# Substitutions in a minibinder against a Cytophagia IPT/TIG domain-containing protein

The binder covered a largely nonpolar surface, formed mostly by strands near the C-terminal end of the target sequence, with a few charged and polar side chains alongside. The target was an IPT/TIG domain-containing protein from Cytophagia, possibly a single domain of it. All structures and binding effects described here were computed, not measured.

Target sequence: MTFIIVSLFSSCAEDKDPAVQLPPIISTYEPESAFANESIIIRGENFGTSINDVEVSFFEDEIATVTAITNTSLTVTIPDNAYVGNVSVKVKNLEAEGGEFTVLTICSVYIGDRFAPVPCPRIKPSGSTL

Starting binder, 65 residues: SYYHYKKINPDKLIKLIDKNRDKFKKYGFSDKDIDEIIDDVKEPGEDDSELYYDIYWVMGILPDQ

Modelled complex:
């Protein structure tokens, strides 16, 4: 077997097709809890740089407003009707689901006869979404 | 729901309440009121998970963070 092919395999390979979209990855939320209509940062990977290509959904497809983007961060406004649950990020046709985000509301807490209006998780009532 | 915490040692919860008296006082609880809460923790009922959540939330401690 002759080695005439060696010149064909040396450094002539060309990787001109880097446009393959990678799936998004959700890593963290900053802060890990916030009220509806507040802004948070979603950190991760492969978000791209175009807001028009990205959709962020809170629990049960509640769409968030994306206000800023980098390939590794999304700034979003929590939807007015958001509840505690997993957050999803869709970039073009690829989607990732992150861990639980704690949307806050105000609960009326009574301990004995004493009252406190406190921040608490906004839990969607069981079975109400489908 | 969030009513199920991992079970916490009552002695640890009492120390945490005592450390956070200022959080209770912000809402108008007196030291006497806080001492009564501590006594309730020492004598747990059959279903005290909601009491624990209420105590945590007054102190600004959220579950599953």
């Amino acid at each position: 077997m002759t080695f005439i092919i060696v010149s064909l395999f040396s450094s002539c390979a060309e990787d001109k097709d880097p446009a393959v979209q990678l799936p998004p990855i959700i890593s963290t939320y900053e802060p890990e809890s916030a009220f509806a209509n507040e802004s948070i940062i979603i950190r991760g990977e492969n978000f791209g740089t175009s807001i028009n290509d990205v959709e962020v959904s809170f629990f049960e497809d509640e769409i968030a407003t994306v206000t800023a983007i980098t390939n590794t961060s999304l700034t979003v406004t929590i939807p007015d009707n958001a509840y505690v649950g997993n957050v999803s990020v869709k970039v073009k046709n690829l989607e990732a689901e992150g861990g639980e985000f704690t949307v806050l509301t105000i609960c009326s807490v009574y301990i004995g006869d004493r009252f406190a209006p406190v921040p608490c998780p906004r839990i969607k009532p069981s079975g109400s979404t489908l | 729901s969030y009513y199920h915490y991992k079970k916490i040692n009552p002695d640890k919860l009492i120390k945490l309440i005592d450390k956070n008296r200022d959080k209770f006082k912000k809402y108008g609880f007196s030291d006497k009121d806080i001492d009564e809460i501590i006594d309730d923790v020492k004598e747990p009922g059959e279903d005290d998970s909601e009491l624990y959540y209420d105590i945590y939330w007054v102190m600004g401690i959220l579950p599953d963070q």

Each variant was built on the best design so far, called the baseline, and compared with it.

## Proline 63 to serine

Relative to the baseline, proline 63 to serine was predicted to bind far worse. Binder Pro63, in a loop, had no stable target contact, yet the variant could not be placed reliably. The rigid proline may have positioned neighboring Leu62 against target Leu104.

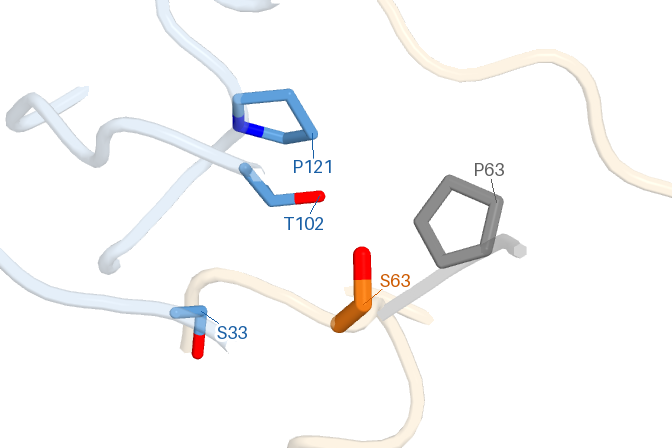
Proline 63 to serine near target Ser33, Thr102 and Pro121, with the old side chain gray, the new one orange and target residues blue. Dashes in these pictures mark polar contacts in a single prediction; a bond that most other predictions lack is treated as absent in the text.

## Aspartate 33 to tyrosine and glutamine 65 to asparagine

Next to the baseline, this variant bound far worse in the model, with no dependable pose. Binder Asp33, in helix 2, had formed a salt bridge with target Arg114, while terminal Gln65 had no lasting contact. Losing the negative charge was a plausible cause, though the substitutions were not separated.

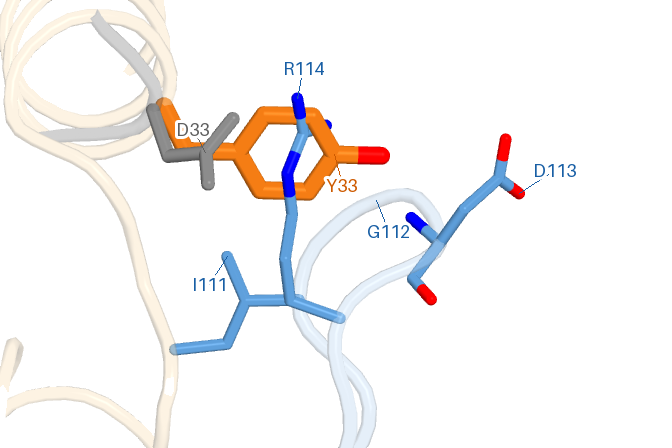
Aspartate 33 to tyrosine near target Ile111, Asp113 and Arg114.

## Tyrosine 2 to methionine and leucine 51 to phenylalanine

This variant was dropped, with weaker predicted binding. Binder Tyr2, in a loop, had grazed target Ile123, and Leu51, in helix 3, had grazed target Ile111. Neither replacement kept a steady contact. The pose shifted: binder Phe29 gained packing on target Phe115 and Ala116, while binder Trp57 lost target Pro121. Either substitution could have been responsible.

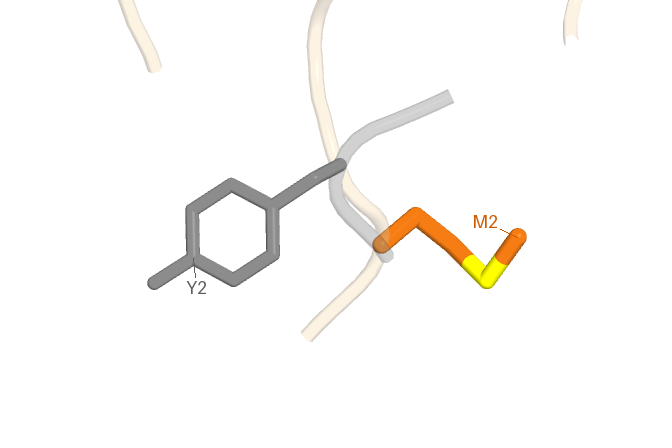
Tyrosine 2 to methionine, with no target residue close enough to draw.

## Glutamate 36 to tryptophan

Glutamate 36 to tryptophan was predicted to bind far worse than the baseline. Binder Glu36, in helix 2, had no persistent target contact, so lost contacts did not explain the variant's uncertain placement. A bulky ring in place of an acid may have been unfavorable near target Arg114.

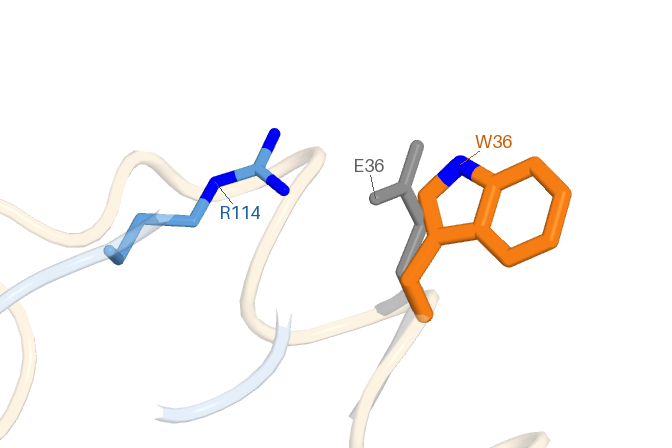
Glutamate 36 to tryptophan near target Arg114.

## Tyrosine 2 to isoleucine

Next to the baseline, the tyrosine 2 to isoleucine variant bound better in the model and was carried forward. This binder loop position exchanged a glancing contact with target Ile123 for an equally light one with Ser126, which did little to explain the gain.

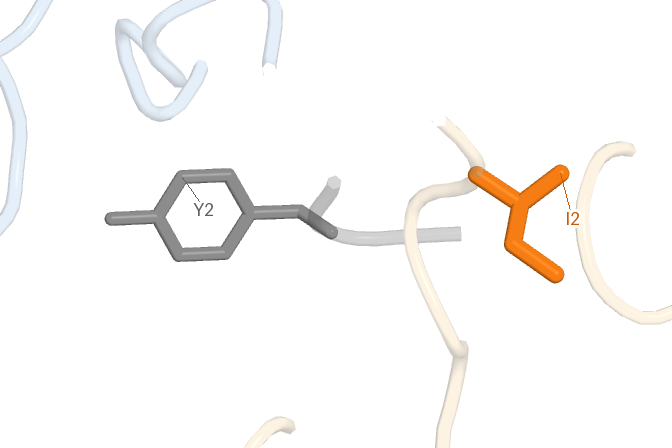
Tyrosine 2 to isoleucine, with no target residue close enough to draw.

## Valine 58 to isoleucine and leucine 62 to valine

This variant was rejected, with far weaker predicted binding and no reliable pose. Binder Val58, in helix 3, had lightly touched target Val109, Ile111, Ala116 and Val118, and loop residue Leu62 had packed against target Pro121. Crowding at position 58, shorter reach at 62, or both could have contributed.

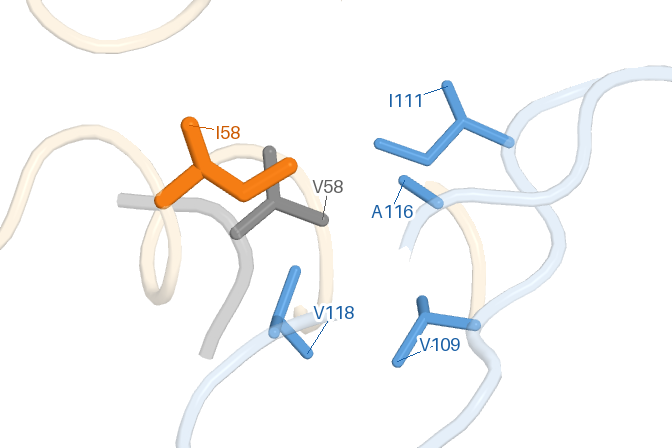
Valine 58 to isoleucine among target Val109, Ile111, Ala116 and Val118.

## Phenylalanine 29 to leucine

Relative to the baseline, phenylalanine 29 to leucine was expected to bind far worse. The ring of binder Phe29, in a loop, had rested on target Ile111 and Arg114, and the variant's placement was uncertain. Leucine probably could not replace a flat aromatic face, which suits both aliphatic and arginine side chains.

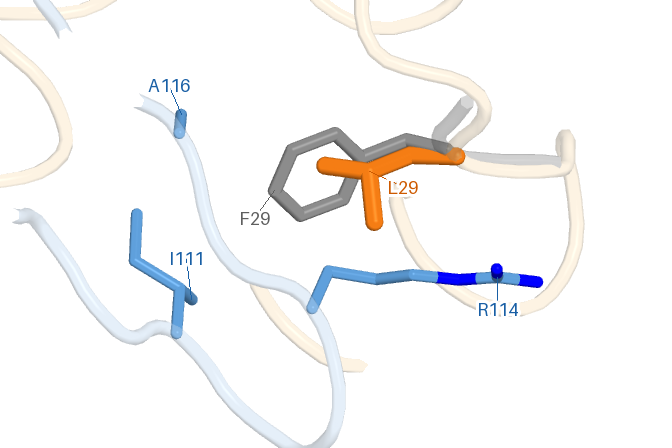
Phenylalanine 29 to leucine near target Ile111, Arg114 and Ala116.

## Tyrosine 27 to tryptophan

The tyrosine 27 to tryptophan variant bound far worse than the baseline in the model, without a credible pose. Binder Tyr27, in helix 1, had lain along target Ala116, Pro117 and Val118. Tryptophan remained aromatic, but its larger ring system may have fitted this strand poorly.

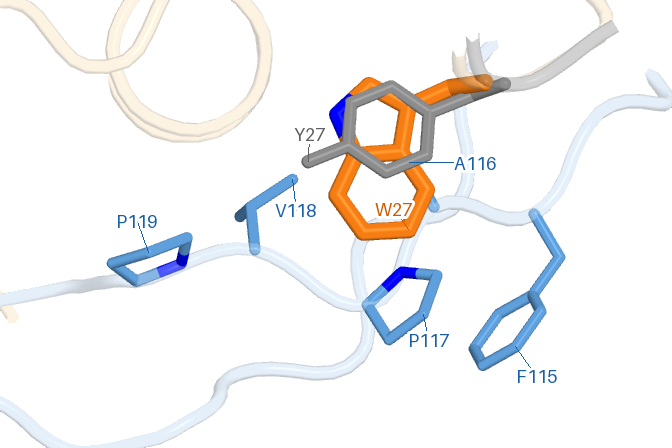
Tyrosine 27 to tryptophan beside target Phe115 through Pro119.

## Aspartate 33 to glutamate and glutamine 65 to histidine

This variant was kept as the new baseline, with stronger predicted binding. Binder Glu33 preserved the packing and salt bridge with target Arg114. Whereas Gln65 had no stable partner, binder His65 packed against target Glu100 and hydrogen-bonded to it. Binder Tyr27 also gained a hydrogen bond to the backbone of target Pro117. The added polar contacts may have helped, but neither substitution could be credited alone.

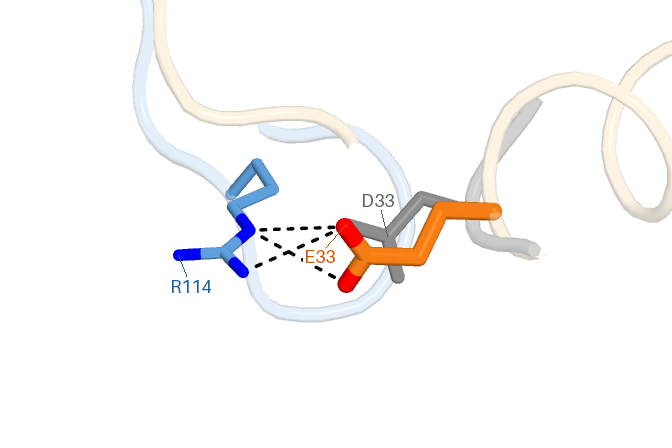
Aspartate 33 to glutamate beside target Arg114.

## Tyrosine 27 to aspartate

Relative to the baseline, tyrosine 27 to aspartate was predicted to bind far worse, and no trustworthy pose emerged. The short, charged side chain probably could reproduce neither the binder tyrosine's packing on target Ala116 through Val118 nor its backbone hydrogen bond.

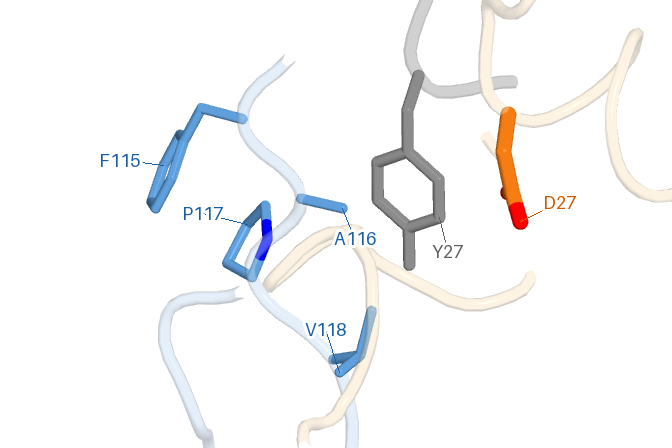
Tyrosine 27 to aspartate beside target Phe115 through Val118.

## Glutamate 33 to leucine

Next to the baseline, the glutamate 33 to leucine variant bound far worse in the model and could not be positioned reliably. Leucine offered a similar size but no charge, suggesting that the binder's salt bridge with target Arg114 mattered beyond simple packing.

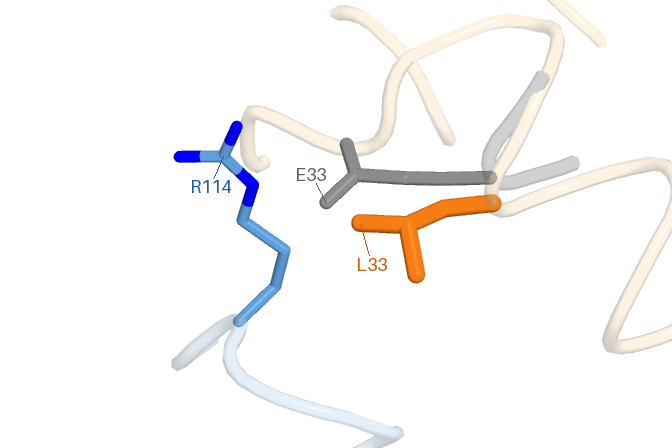
Glutamate 33 to leucine beside target Arg114.

## Phenylalanine 29 to leucine

Tried on the updated baseline, phenylalanine 29 to leucine was discarded, with far weaker predicted binding. The pose was again uncertain. The contacts gained elsewhere apparently did not compensate for removing the binder's ring from target Ile111 and Arg114.

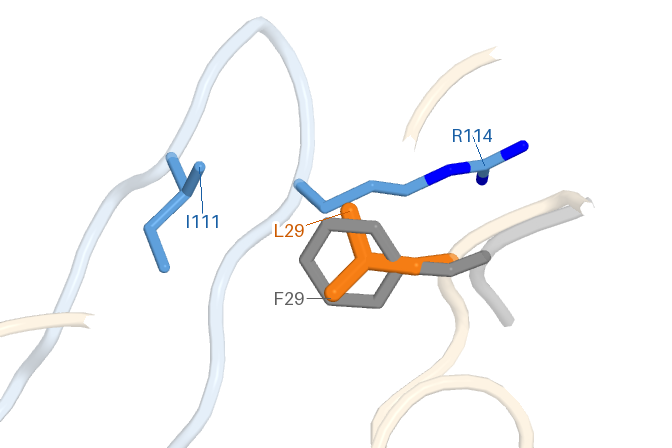
Phenylalanine 29 to leucine near target Ile111 and Arg114.

## Valine 58 to isoleucine

On its own, valine 58 to isoleucine was expected to bind far worse than the baseline, with no dependable placement. Although binder Val58 only brushed target Val109, Ile111, Ala116 and Val118, there appeared to be little room for an extra carbon. This substitution may have sufficed to cause the earlier loss alongside Val62.

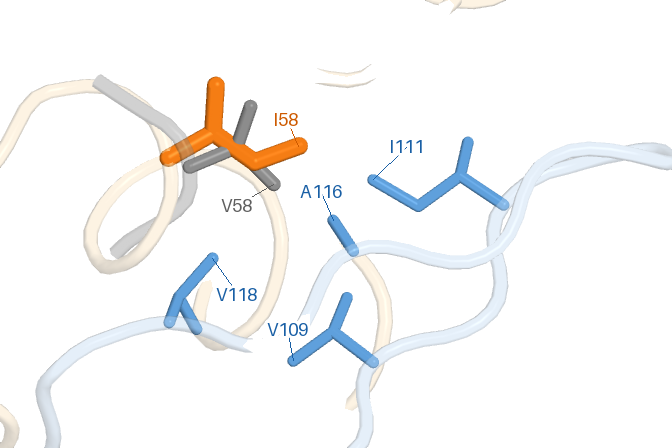
Valine 58 to isoleucine among target Val109, Ile111, Ala116 and Val118.

## Valine 58 to alanine

Next to the baseline, the valine 58 to alanine variant bound far worse in the model and lacked a reliable pose. Alanine probably left a gap against the same nonpolar target residues. Together with the isoleucine result, this suggested a narrow size preference.

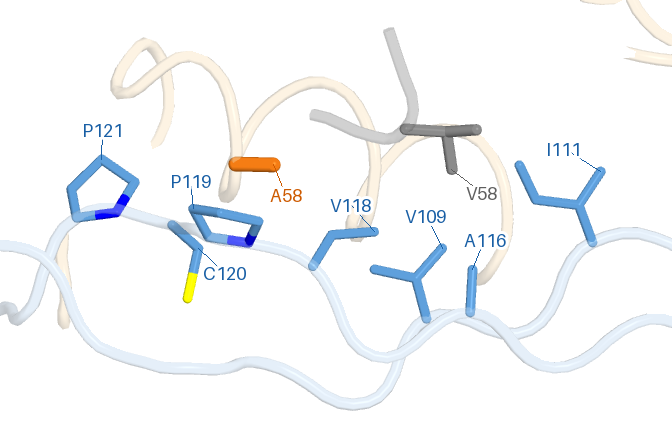
Valine 58 to alanine near target Val109, Ile111, Ala116 and Val118 through Pro121.

## Aspartate 54 to glutamine

The aspartate 54 to glutamine variant became the baseline, with stronger predicted binding. Both side chains, in binder helix 3, packed against target Val109, and binder Val58 now packed there too. A neutral amide may have been easier than a carboxylate to bury against this nonpolar residue.

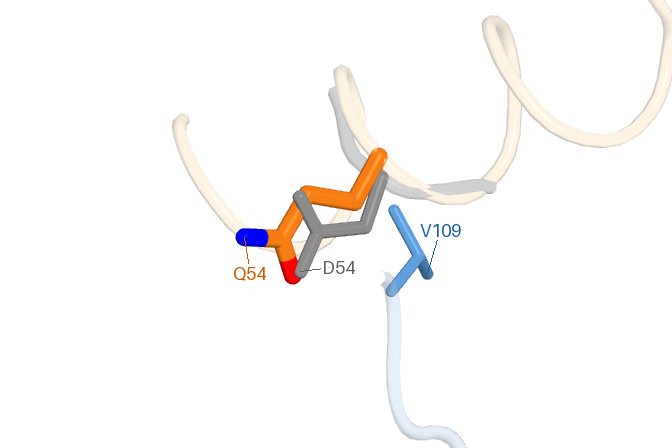
Aspartate 54 to glutamine beside target Val109.

## Glutamate 33 to aspartate and histidine 65 to asparagine

Relative to the baseline, this variant was predicted to bind far worse, and its placement was uncertain. Both substitutions shortened binder side chains with polar partners: Glu33 had paired with target Arg114, and His65 with target Glu100. Aspartate had made the salt bridge in earlier designs, which pointed toward position 65 without isolating it.

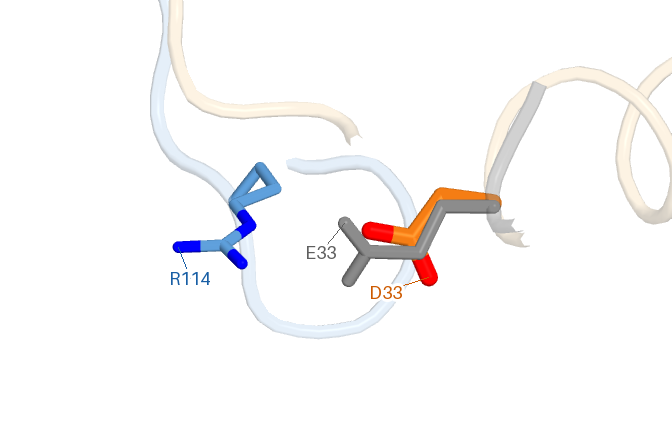
Glutamate 33 to aspartate beside target Arg114.

## Tyrosine 52 to glutamine

The tyrosine 52 to glutamine variant bound far worse than the baseline in the model, yielding no credible pose. Binder Tyr52, in helix 3, had no steady target contact, so the interface offered no explanation. Its ring may have supported the binder's own fold.

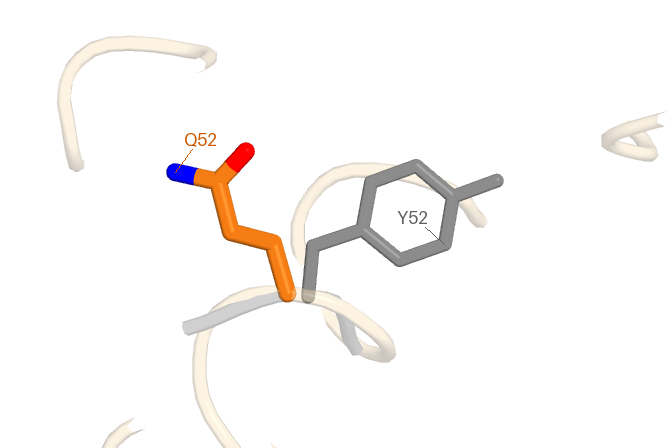
Tyrosine 52 to glutamine, with no target residue close enough to draw.

## Tyrosine 3 to isoleucine and tyrosine 27 to glutamate

This variant was set aside, with far weaker predicted binding and no reliable pose. Binder Tyr3, in a loop, had packed against target Pro121 and Ile123, while Tyr27 had covered target Ala116 through Val118 and hydrogen-bonded to the Pro117 backbone. Glutamate plausibly shared aspartate's mismatch at position 27, leaving the effect of Ile3 unresolved.

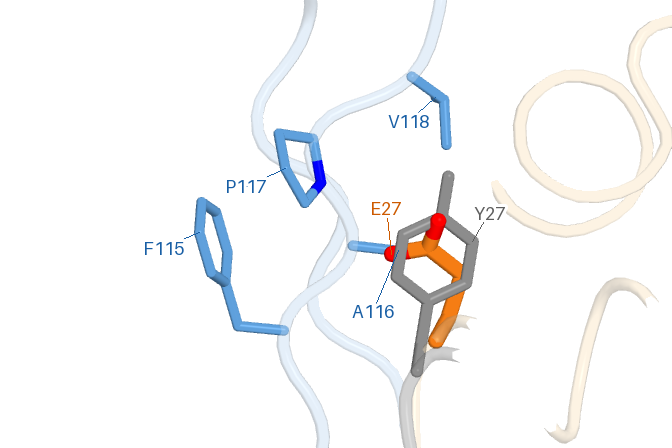
Tyrosine 27 to glutamate beside target Phe115 through Val118.

## The final design

The best design carried tyrosine 2 to isoleucine, aspartate 33 to glutamate, aspartate 54 to glutamine and glutamine 65 to histidine. It was predicted to bind far better than the starting binder, with a confidently modelled interface.

Final sequence: SIYHYKKINPDKLIKLIDKNRDKFKKYGFSDKEIDEIIDDVKEPGEDDSELYYQIYWVMGILPDH

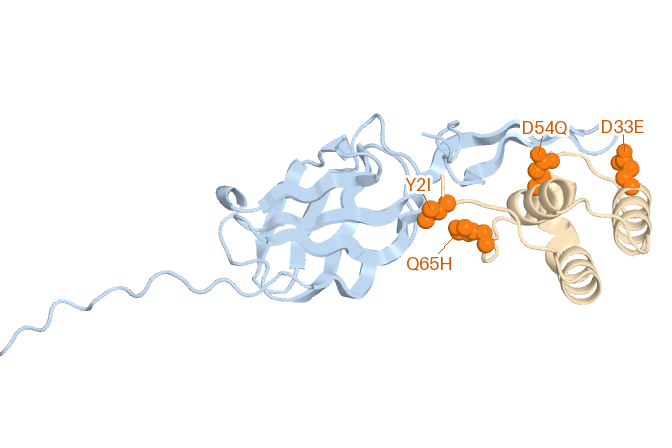
The final complex, with the target pale blue, the binder pale orange and side chains that differ from the start as orange spheres.

## What the predictions favored against this target

The predictions favored closely fitted nonpolar packing along the target's strands. Binder position 27 suited tyrosine, covering target Ala116 through Val118 and hydrogen-bonding to the backbone. Position 29 suited phenylalanine against target Ile111 and Arg114. Beside target Val109, position 58 suited valine and position 54 neutral glutamine. Binder Tyr3, Ile37, Trp57 and Leu62 extended the packing over target Leu104, Ile111, Val118, Cys120, Pro121 and Ile123, though none was varied alone.

The target's charges were best met with polar partners. Arg114 paired with an acid at binder position 33 and hydrogen-bonded to the backbone of binder Gly28. Target Glu100 paired with binder His65, whose benefit was seen only together with Glu33.

The predictions disfavored tryptophan or acids at position 27, leucine at 29, loss of charge at 33, and a larger or smaller side chain at 58. Replacing binder Glu36, Tyr52 or Pro63 was also costly in the model, so the absence of a target contact did not make a position safe to change.